# Design review: a minibinder against a DUF952 protein

The target is a DUF952 domain-containing protein from Actinomycetota, and the sequence shown may be one domain of it.

Target sequence: MTRLLHITERALWDAAREAGTYEMSTRGKTLGDVGFIHCSLPEQLPGVAAFLYGGYDGPDELVVLDIDSARVTAPVRFEAARPGAEEFPHIYGPLPVDAVVEVSPWGAS

Starting binder, a helical chain of 73 residues: QPLSAMQRAFLRMPRRDLEVLRSIWYPILDLRKQLRAVEPGSREYRRIAEAIDALFEQMEQYVREAERRRRRQ

Co-folded model of the target and the binder:
Amino acid sequence: MTRLLHITERALWDAAREAGTYEMSTRGKTLGDVGFIHCSLPEQLPGVAAFLYGGYDGPDELVVLDIDSARVTAPVRFEAARPGAEEFPHIYGPLPVDAVVEVSPWGAS
Amino acid sequence: QPLSAMQRAFLRMPRRDLEVLRSIWYPILDLRKQLRAVEPGSREYRRIAEAIDALFEQMEQYVREAERRRRRQ
């Protein structure tokens, strides 16, 4: 089973737990805005986190969602932004919260 | 340019530079969404694909310049 990681804000995850599905894509963009949820393999996460959240001083905690790909109900595609670039896992639909098997804080306080 | 080189650059960048890079990247996401609805090989597909490439070139050039500034420190 491939483990997929997704960095987000704690409040967004808390709202998803209430709703039953997580429907954000990347910082400040929804699944509807982008068409997929942007994820990372473990070795890719530090660069993604730096790009999206480097210098983050917001009031919210950053968390990493650890996703069991076997529990994802939407298509998962590994795609590059352009030919020859690094591929990232994209989830093309809502993420059931039951697919998230662990939630961990990101970064030192 | 390899992503690992860009990853190392991102780890050292101040927030202002990362904000600039995100402002280029978000339009790329919008264009990629449009591209998924367009017939491959069409003129519209090629036009959007070229716009995406141009934005990636801007990102790469910005990263190179930001790294040059940092190395002079």

The target's site includes a hydrophobic helical patch (Ala50, Phe51, Leu52), the following loop through Asp57, the stretch from Thr26 to Phe36, and a loop bearing Ala81 and Arg82. All structures and mutation effects here are computed, not measured. Each round mutates the baseline, the best binder so far.

1. Y26W, L29M and K33Y alter the binder's second helix. Tyr26 hydrogen-bonds to the target's Arg27 backbone and lies against its Lys29, Leu29 meets target Val34, and Lys33 bonds to the target's Gly32 backbone. Per the model, the set probably impairs recognition severely. Those hydrogen bonds vanish, as does the one from binder Arg36 to target Val34, suggesting that extra bulk cannot replace polar anchoring here.

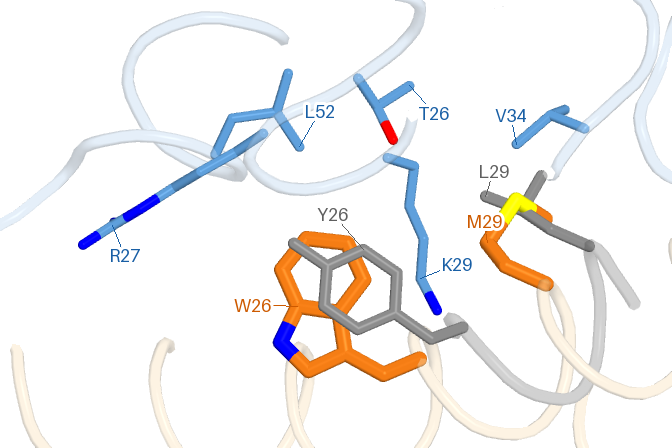
Y26W and L29M near target Arg27, Lys29 and Val34, with old side chains gray, new ones orange and target residues blue. Dashes in these pictures mark polar contacts in a single prediction; the discussion ignores those that don't recur across predictions.

2. L18M, R36Q and E60F come next. Leu18 rests on target Gly54, Arg36 bonds to the target's Val34 backbone and lies against its Phe36 and Tyr92, and Glu60 pairs with target Arg82. All told, the variant is predicted to bind far more weakly. It cannot be placed reliably, and the loss of either charged residue could contribute.

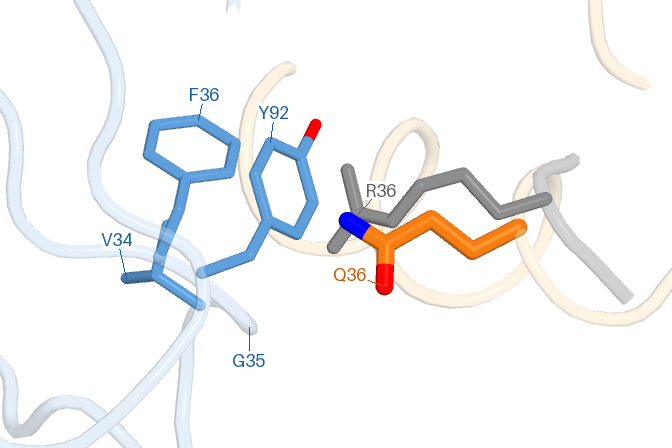
R36Q near target Val34, Phe36 and Tyr92.

3. L18R alone replaces the leucine resting on target Gly54. Introducing it sharply decreases predicted affinity. No dependable binding geometry emerges, perhaps because a long, charged side chain fits poorly so close to the target's backbone.

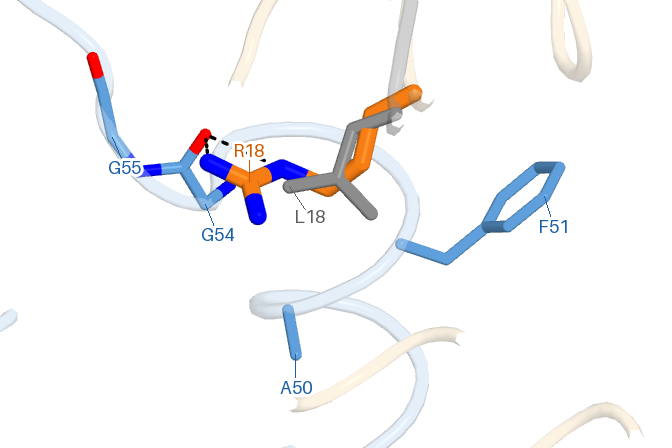
L18R near target Ala50, Phe51 and Gly54.

4. R68A changes a third-helix residue with no lasting target contact. Per the model, it probably leaves recognition intact. Alanine stays clear of the target too, and although binder Asp53 now pairs with target Arg82, the starting design remains the baseline.

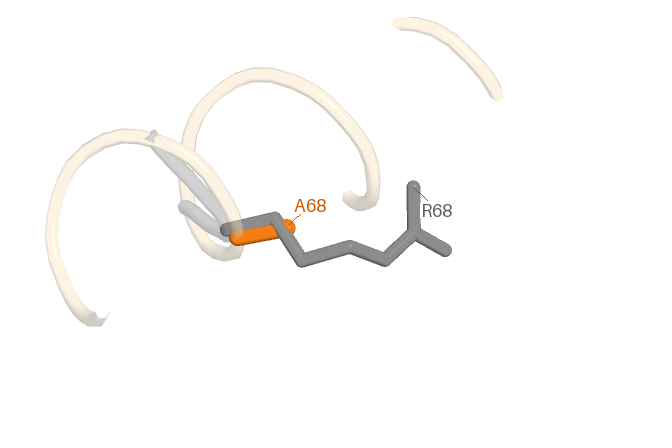
R68A, with no target residue near enough to draw.

5. W25S replaces the second-helix tryptophan nestled against target Thr26, Phe51 and Leu52. All told, this variant is expected to bind much more weakly. Serine only grazes Phe51, and binder Leu11 and Tyr26 also lose contacts. The large ring probably both covers the hydrophobic patch and seats the binder.

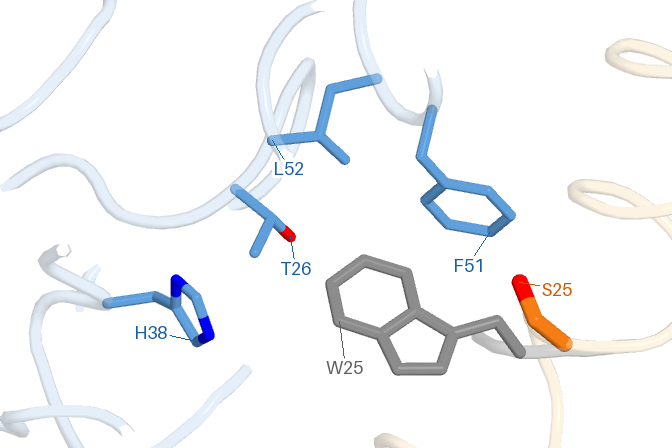
W25S near target Thr26, Phe51 and Leu52.

6. R32K, R36H and E57Q are combined. Arg32 bonds to the backbone of target Ala80 and Ala81, Arg36 to that of target Val34, and Glu57 skims target Arg82. Introducing them decreases modelled affinity. Lys32 keeps just the Ala81 bond, and His36 just the packing against target Tyr92. Arginine's reach may matter, though no mutation is isolated.

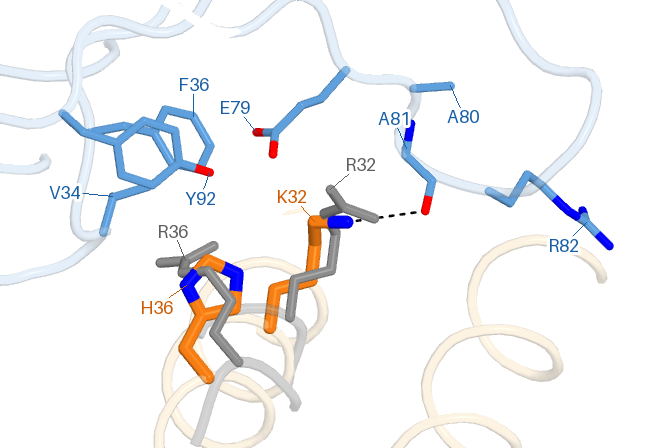
R36H and R32K near target Val34, Ala81 and Tyr92.

7. R15K, L21S and E60S replace an arginine paired with target Asp57, a leucine brushing target Phe51 and a glutamate paired with target Arg82. Per the model, recognition probably suffers greatly. The binder has no reliable placement. As in round 2, the loss of Glu60 is a possible but unproven cause.

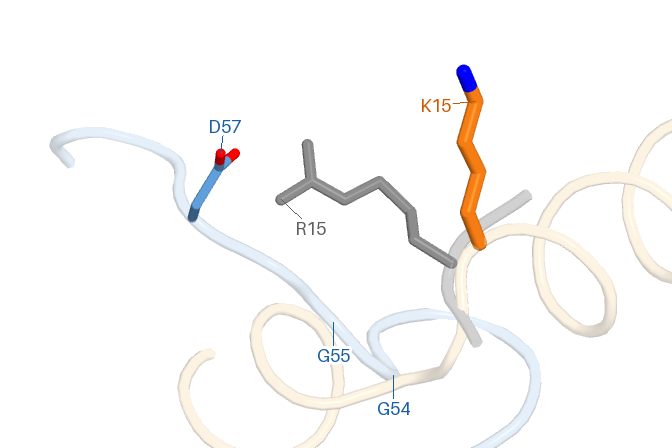
R15K, overlaid on the baseline's pose, near target Gly55 and Asp57.

8. R22M replaces a second-helix arginine that lies against target Phe51 and Leu52 and bonds to their backbone, close to the like-charged target Arg27. All told, the variant is computed to bind far more weakly. Its position becomes uncertain. Methionine cannot donate those hydrogen bonds, which probably outweighs any relief from repulsion.

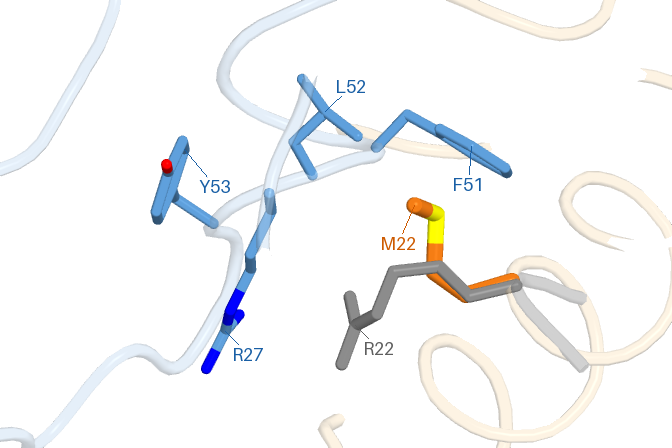
R22M, overlaid on the baseline's pose, near target Arg27, Phe51 and Leu52.

9. R15K, L21A and F56V change residues facing, respectively, the target's Asp57, Phe51 and Ala81–Arg82 segment. Introducing them leaves predicted affinity about unchanged, and they are not kept. Lys15 preserves the salt bridge, Ala21 still brushes Phe51 and Val56 still meets the loop. R15K alone therefore seems unlikely to explain round 7.

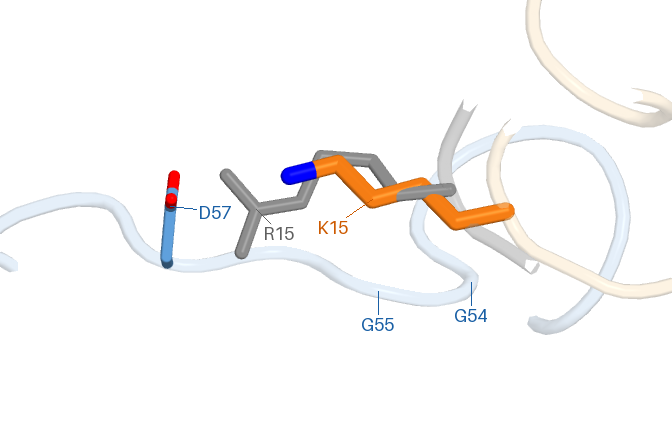
R15K near target Gly54, Gly55 and Asp57.

10. L21I alters the leucine at the edge of target Phe51. Per the model, it probably impairs recognition. Ile21 now presses against that ring while binder Met59 loses touch with it, so the β-branched side chain may disturb the surrounding packing.

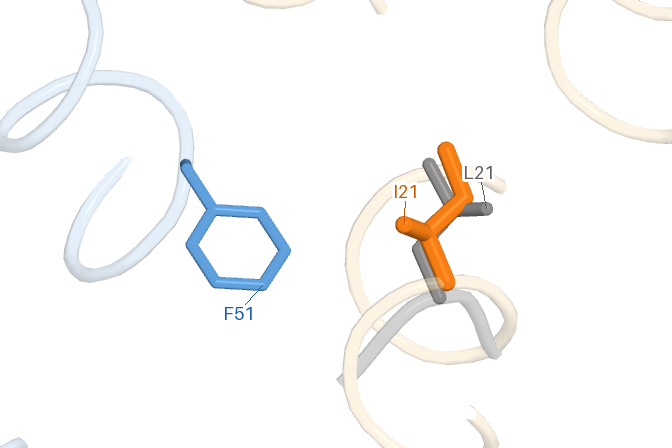
L21I beside target Phe51.

11. L11M, R15E and L18K change residues contacting target Ala50, Asp57 and Gly54, respectively. All told, predicted binding is far weaker. No trustworthy complex forms. Glu15 could repel Asp57, and Lys18 repeats the positive charge of round 3, but their effects cannot be separated.

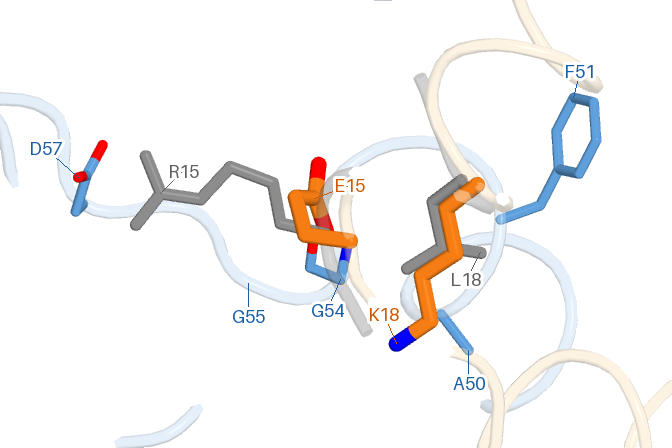
R15E and L18K near target Ala50, Gly54 and Asp57.

12. Y26E, R32L and R36F replace side chains that bond to the target's backbone at Arg27, Ala80–Ala81 and Val34. Introducing them decreases computed affinity. The new residues still pack, against target Lys29, Ala81, Phe36 and Glu79, but the hydrogen bonds are gone. This surface appears to prefer donors.

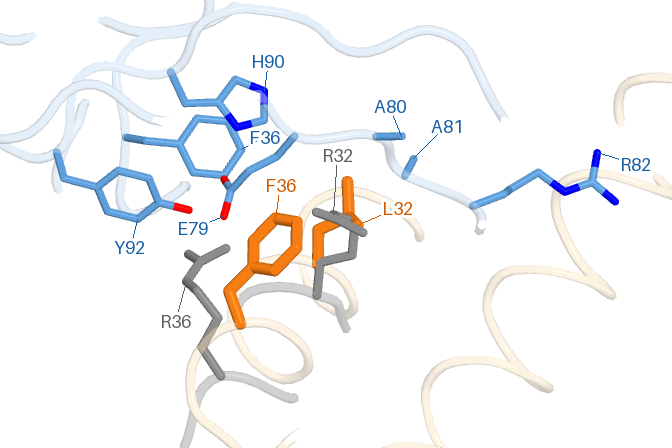
R36F and R32L near target Phe36, Glu79 and Ala81.

13. I52L changes a third-helix residue in faint contact with target Ala81. Per the model, recognition probably stays intact, and the baseline stands. Leu52 makes no stable contact and binder Arg32 loses its bond to Ala81, which suggests both interactions are dispensable.

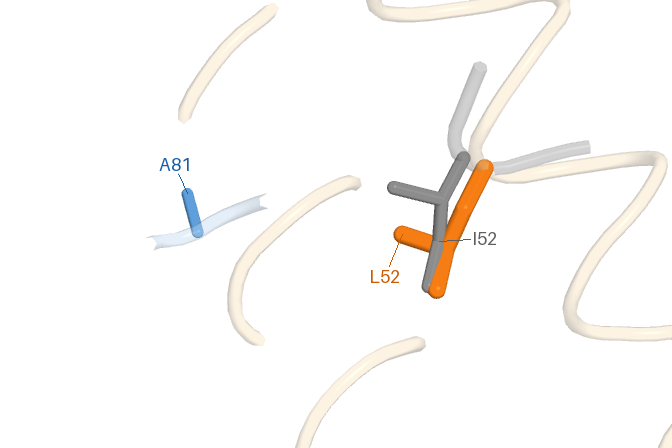
I52L near target Ala81.

14. D53S replaces a third-helix aspartate that only skims target Arg82. All told, the variant is predicted to bind more strongly and becomes the baseline. Ser53 itself hardly engages, but binder Glu57 now pairs with Arg82 and binder Phe56 reaches target Ala85, while binder Arg32 loses its bond to target Ala81. The benefit looks indirect, perhaps from the loop settling differently.

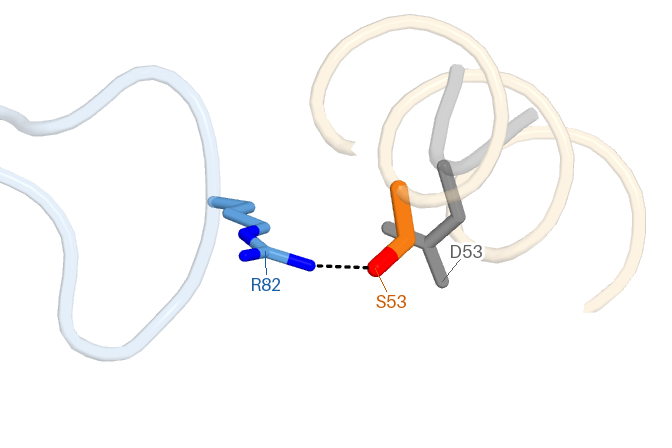
D53S near target Arg82.

15. R15K, Q34R and M59I are added to the Ser53 baseline. Arg15 bonds to the target's Gly55 backbone and pairs with its Asp57, Gln34 has no regular partner, and Met59 touches target Phe51. Introducing the set decreases predicted affinity. Lys15 keeps the salt bridge without the backbone bond, Arg34 stays unengaged and Ile59 misses Phe51. Either lost contact could be responsible.

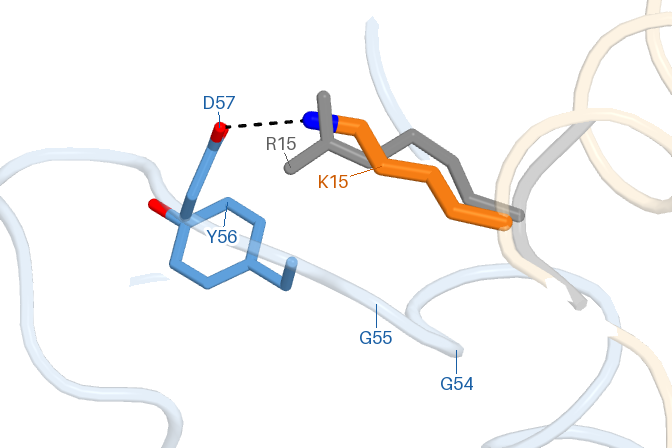
R15K near target Gly55, Tyr56 and Asp57.

16. F56W enlarges the ring lying against target Ala81, Arg82 and Ala85. Per the model, it probably leaves recognition as it is, so Phe56 stays. Tryptophan meets the same residues and apparently finds nothing more to grip.

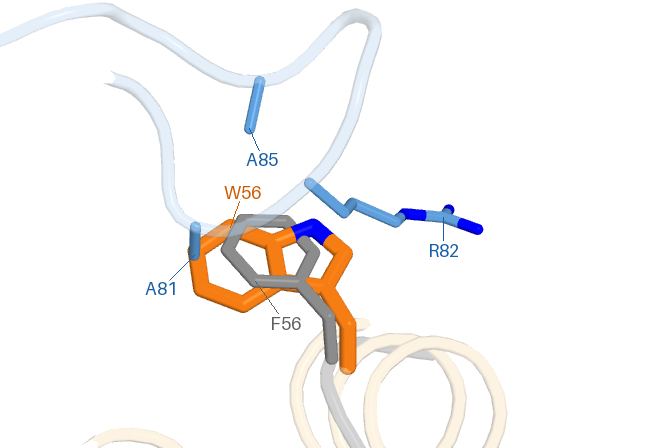
F56W near target Ala81, Arg82 and Ala85.

17. L21M, E57R and E60R replace the leucine bordering target Phe51 and the glutamates paired with target Arg82. All told, the variant is expected to bind far more weakly. No convincing placement remains. Repulsion from Arg82 is the likely reason, though Met21 may contribute.

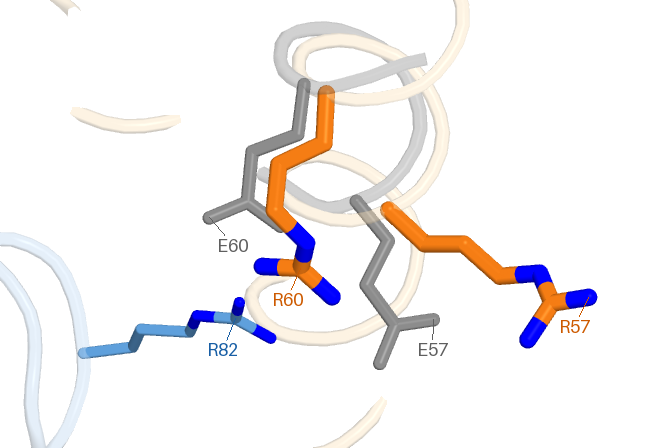
E60R and E57R, overlaid on the baseline's pose, near target Arg82.

18. Q7L, S53N and E57D span the first and third helices. Gln7 bonds to the target's Gln44 backbone and touches its Gly47, while Ser53 skims target Arg82 and Glu57 pairs with it. Introducing them increases modelled affinity, and all are carried forward. Leu7 nestles among target Gln44, Gly47, Val48 and Phe88, and binder Leu3 and Leu11 gain packing nearby. Asn53 hydrogen-bonds to Arg82, and Asp57 keeps the salt bridge. The gain could come from either region.

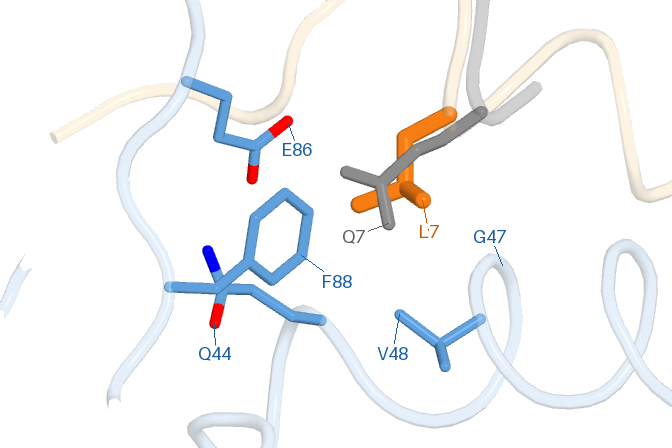
Q7L near target Gln44, Gly47, Val48 and Phe88.

19. F56V, now alone, replaces the ring against target Ala81, Arg82 and Ala85. Per the model, it probably leaves recognition intact, and it is not adopted. Val56 touches only Arg82, and binder Leu7 loses target Val48. Together with rounds 9 and 16, this suggests size matters little here.

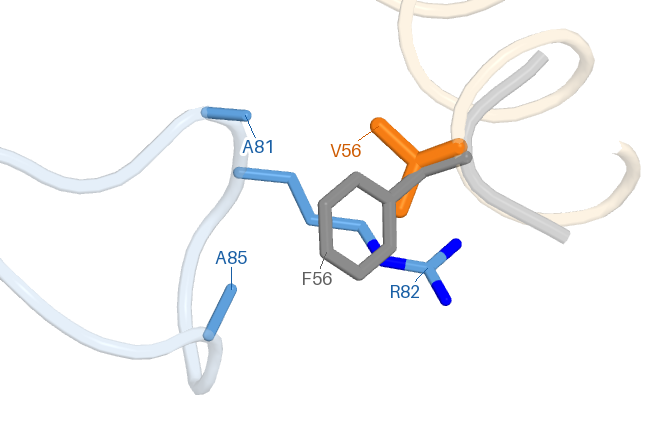
F56V near target Ala81, Arg82 and Ala85.

The best design comes from round 18 and differs from the start by Q7L, D53N and E57D. Its interface is confidently modelled, and its predicted binding is far better than the starting binder's.

Final sequence: QPLSAMLRAFLRMPRRDLEVLRSIWYPILDLRKQLRAVEPGSREYRRIAEAINALFDQMEQYVREAERRRRRQ

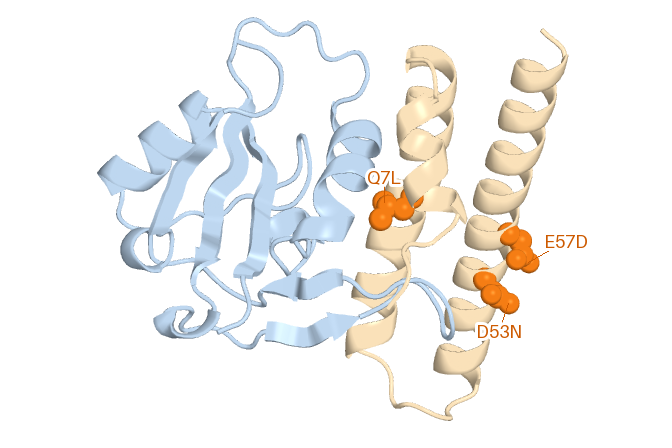
The final complex, with the target pale blue, the binder pale orange and side chains that differ from the start as orange spheres.

The predictions favor a binder with Trp25 over the target's Phe51, Arg22 bonding to the backbone there, and Leu18 against target Gly54. Single mutations support each of these. Combined mutations point, less firmly, to hydrogen-bond donors at binder positions 26, 32, 33 and 36, a positive residue at 15 facing target Asp57, and methionine at 59. They also favor leucine at 7, and Asn53 with acidic residues at 57 and 60 around target Arg82. Binder position 56 accepts hydrophobic side chains of varied size. The changes to avoid in the binder are a small polar residue at 25, loss of arginine at 22, isoleucine at 21, positive charge at 18 and, probably, charge reversal at 15, 57 or 60.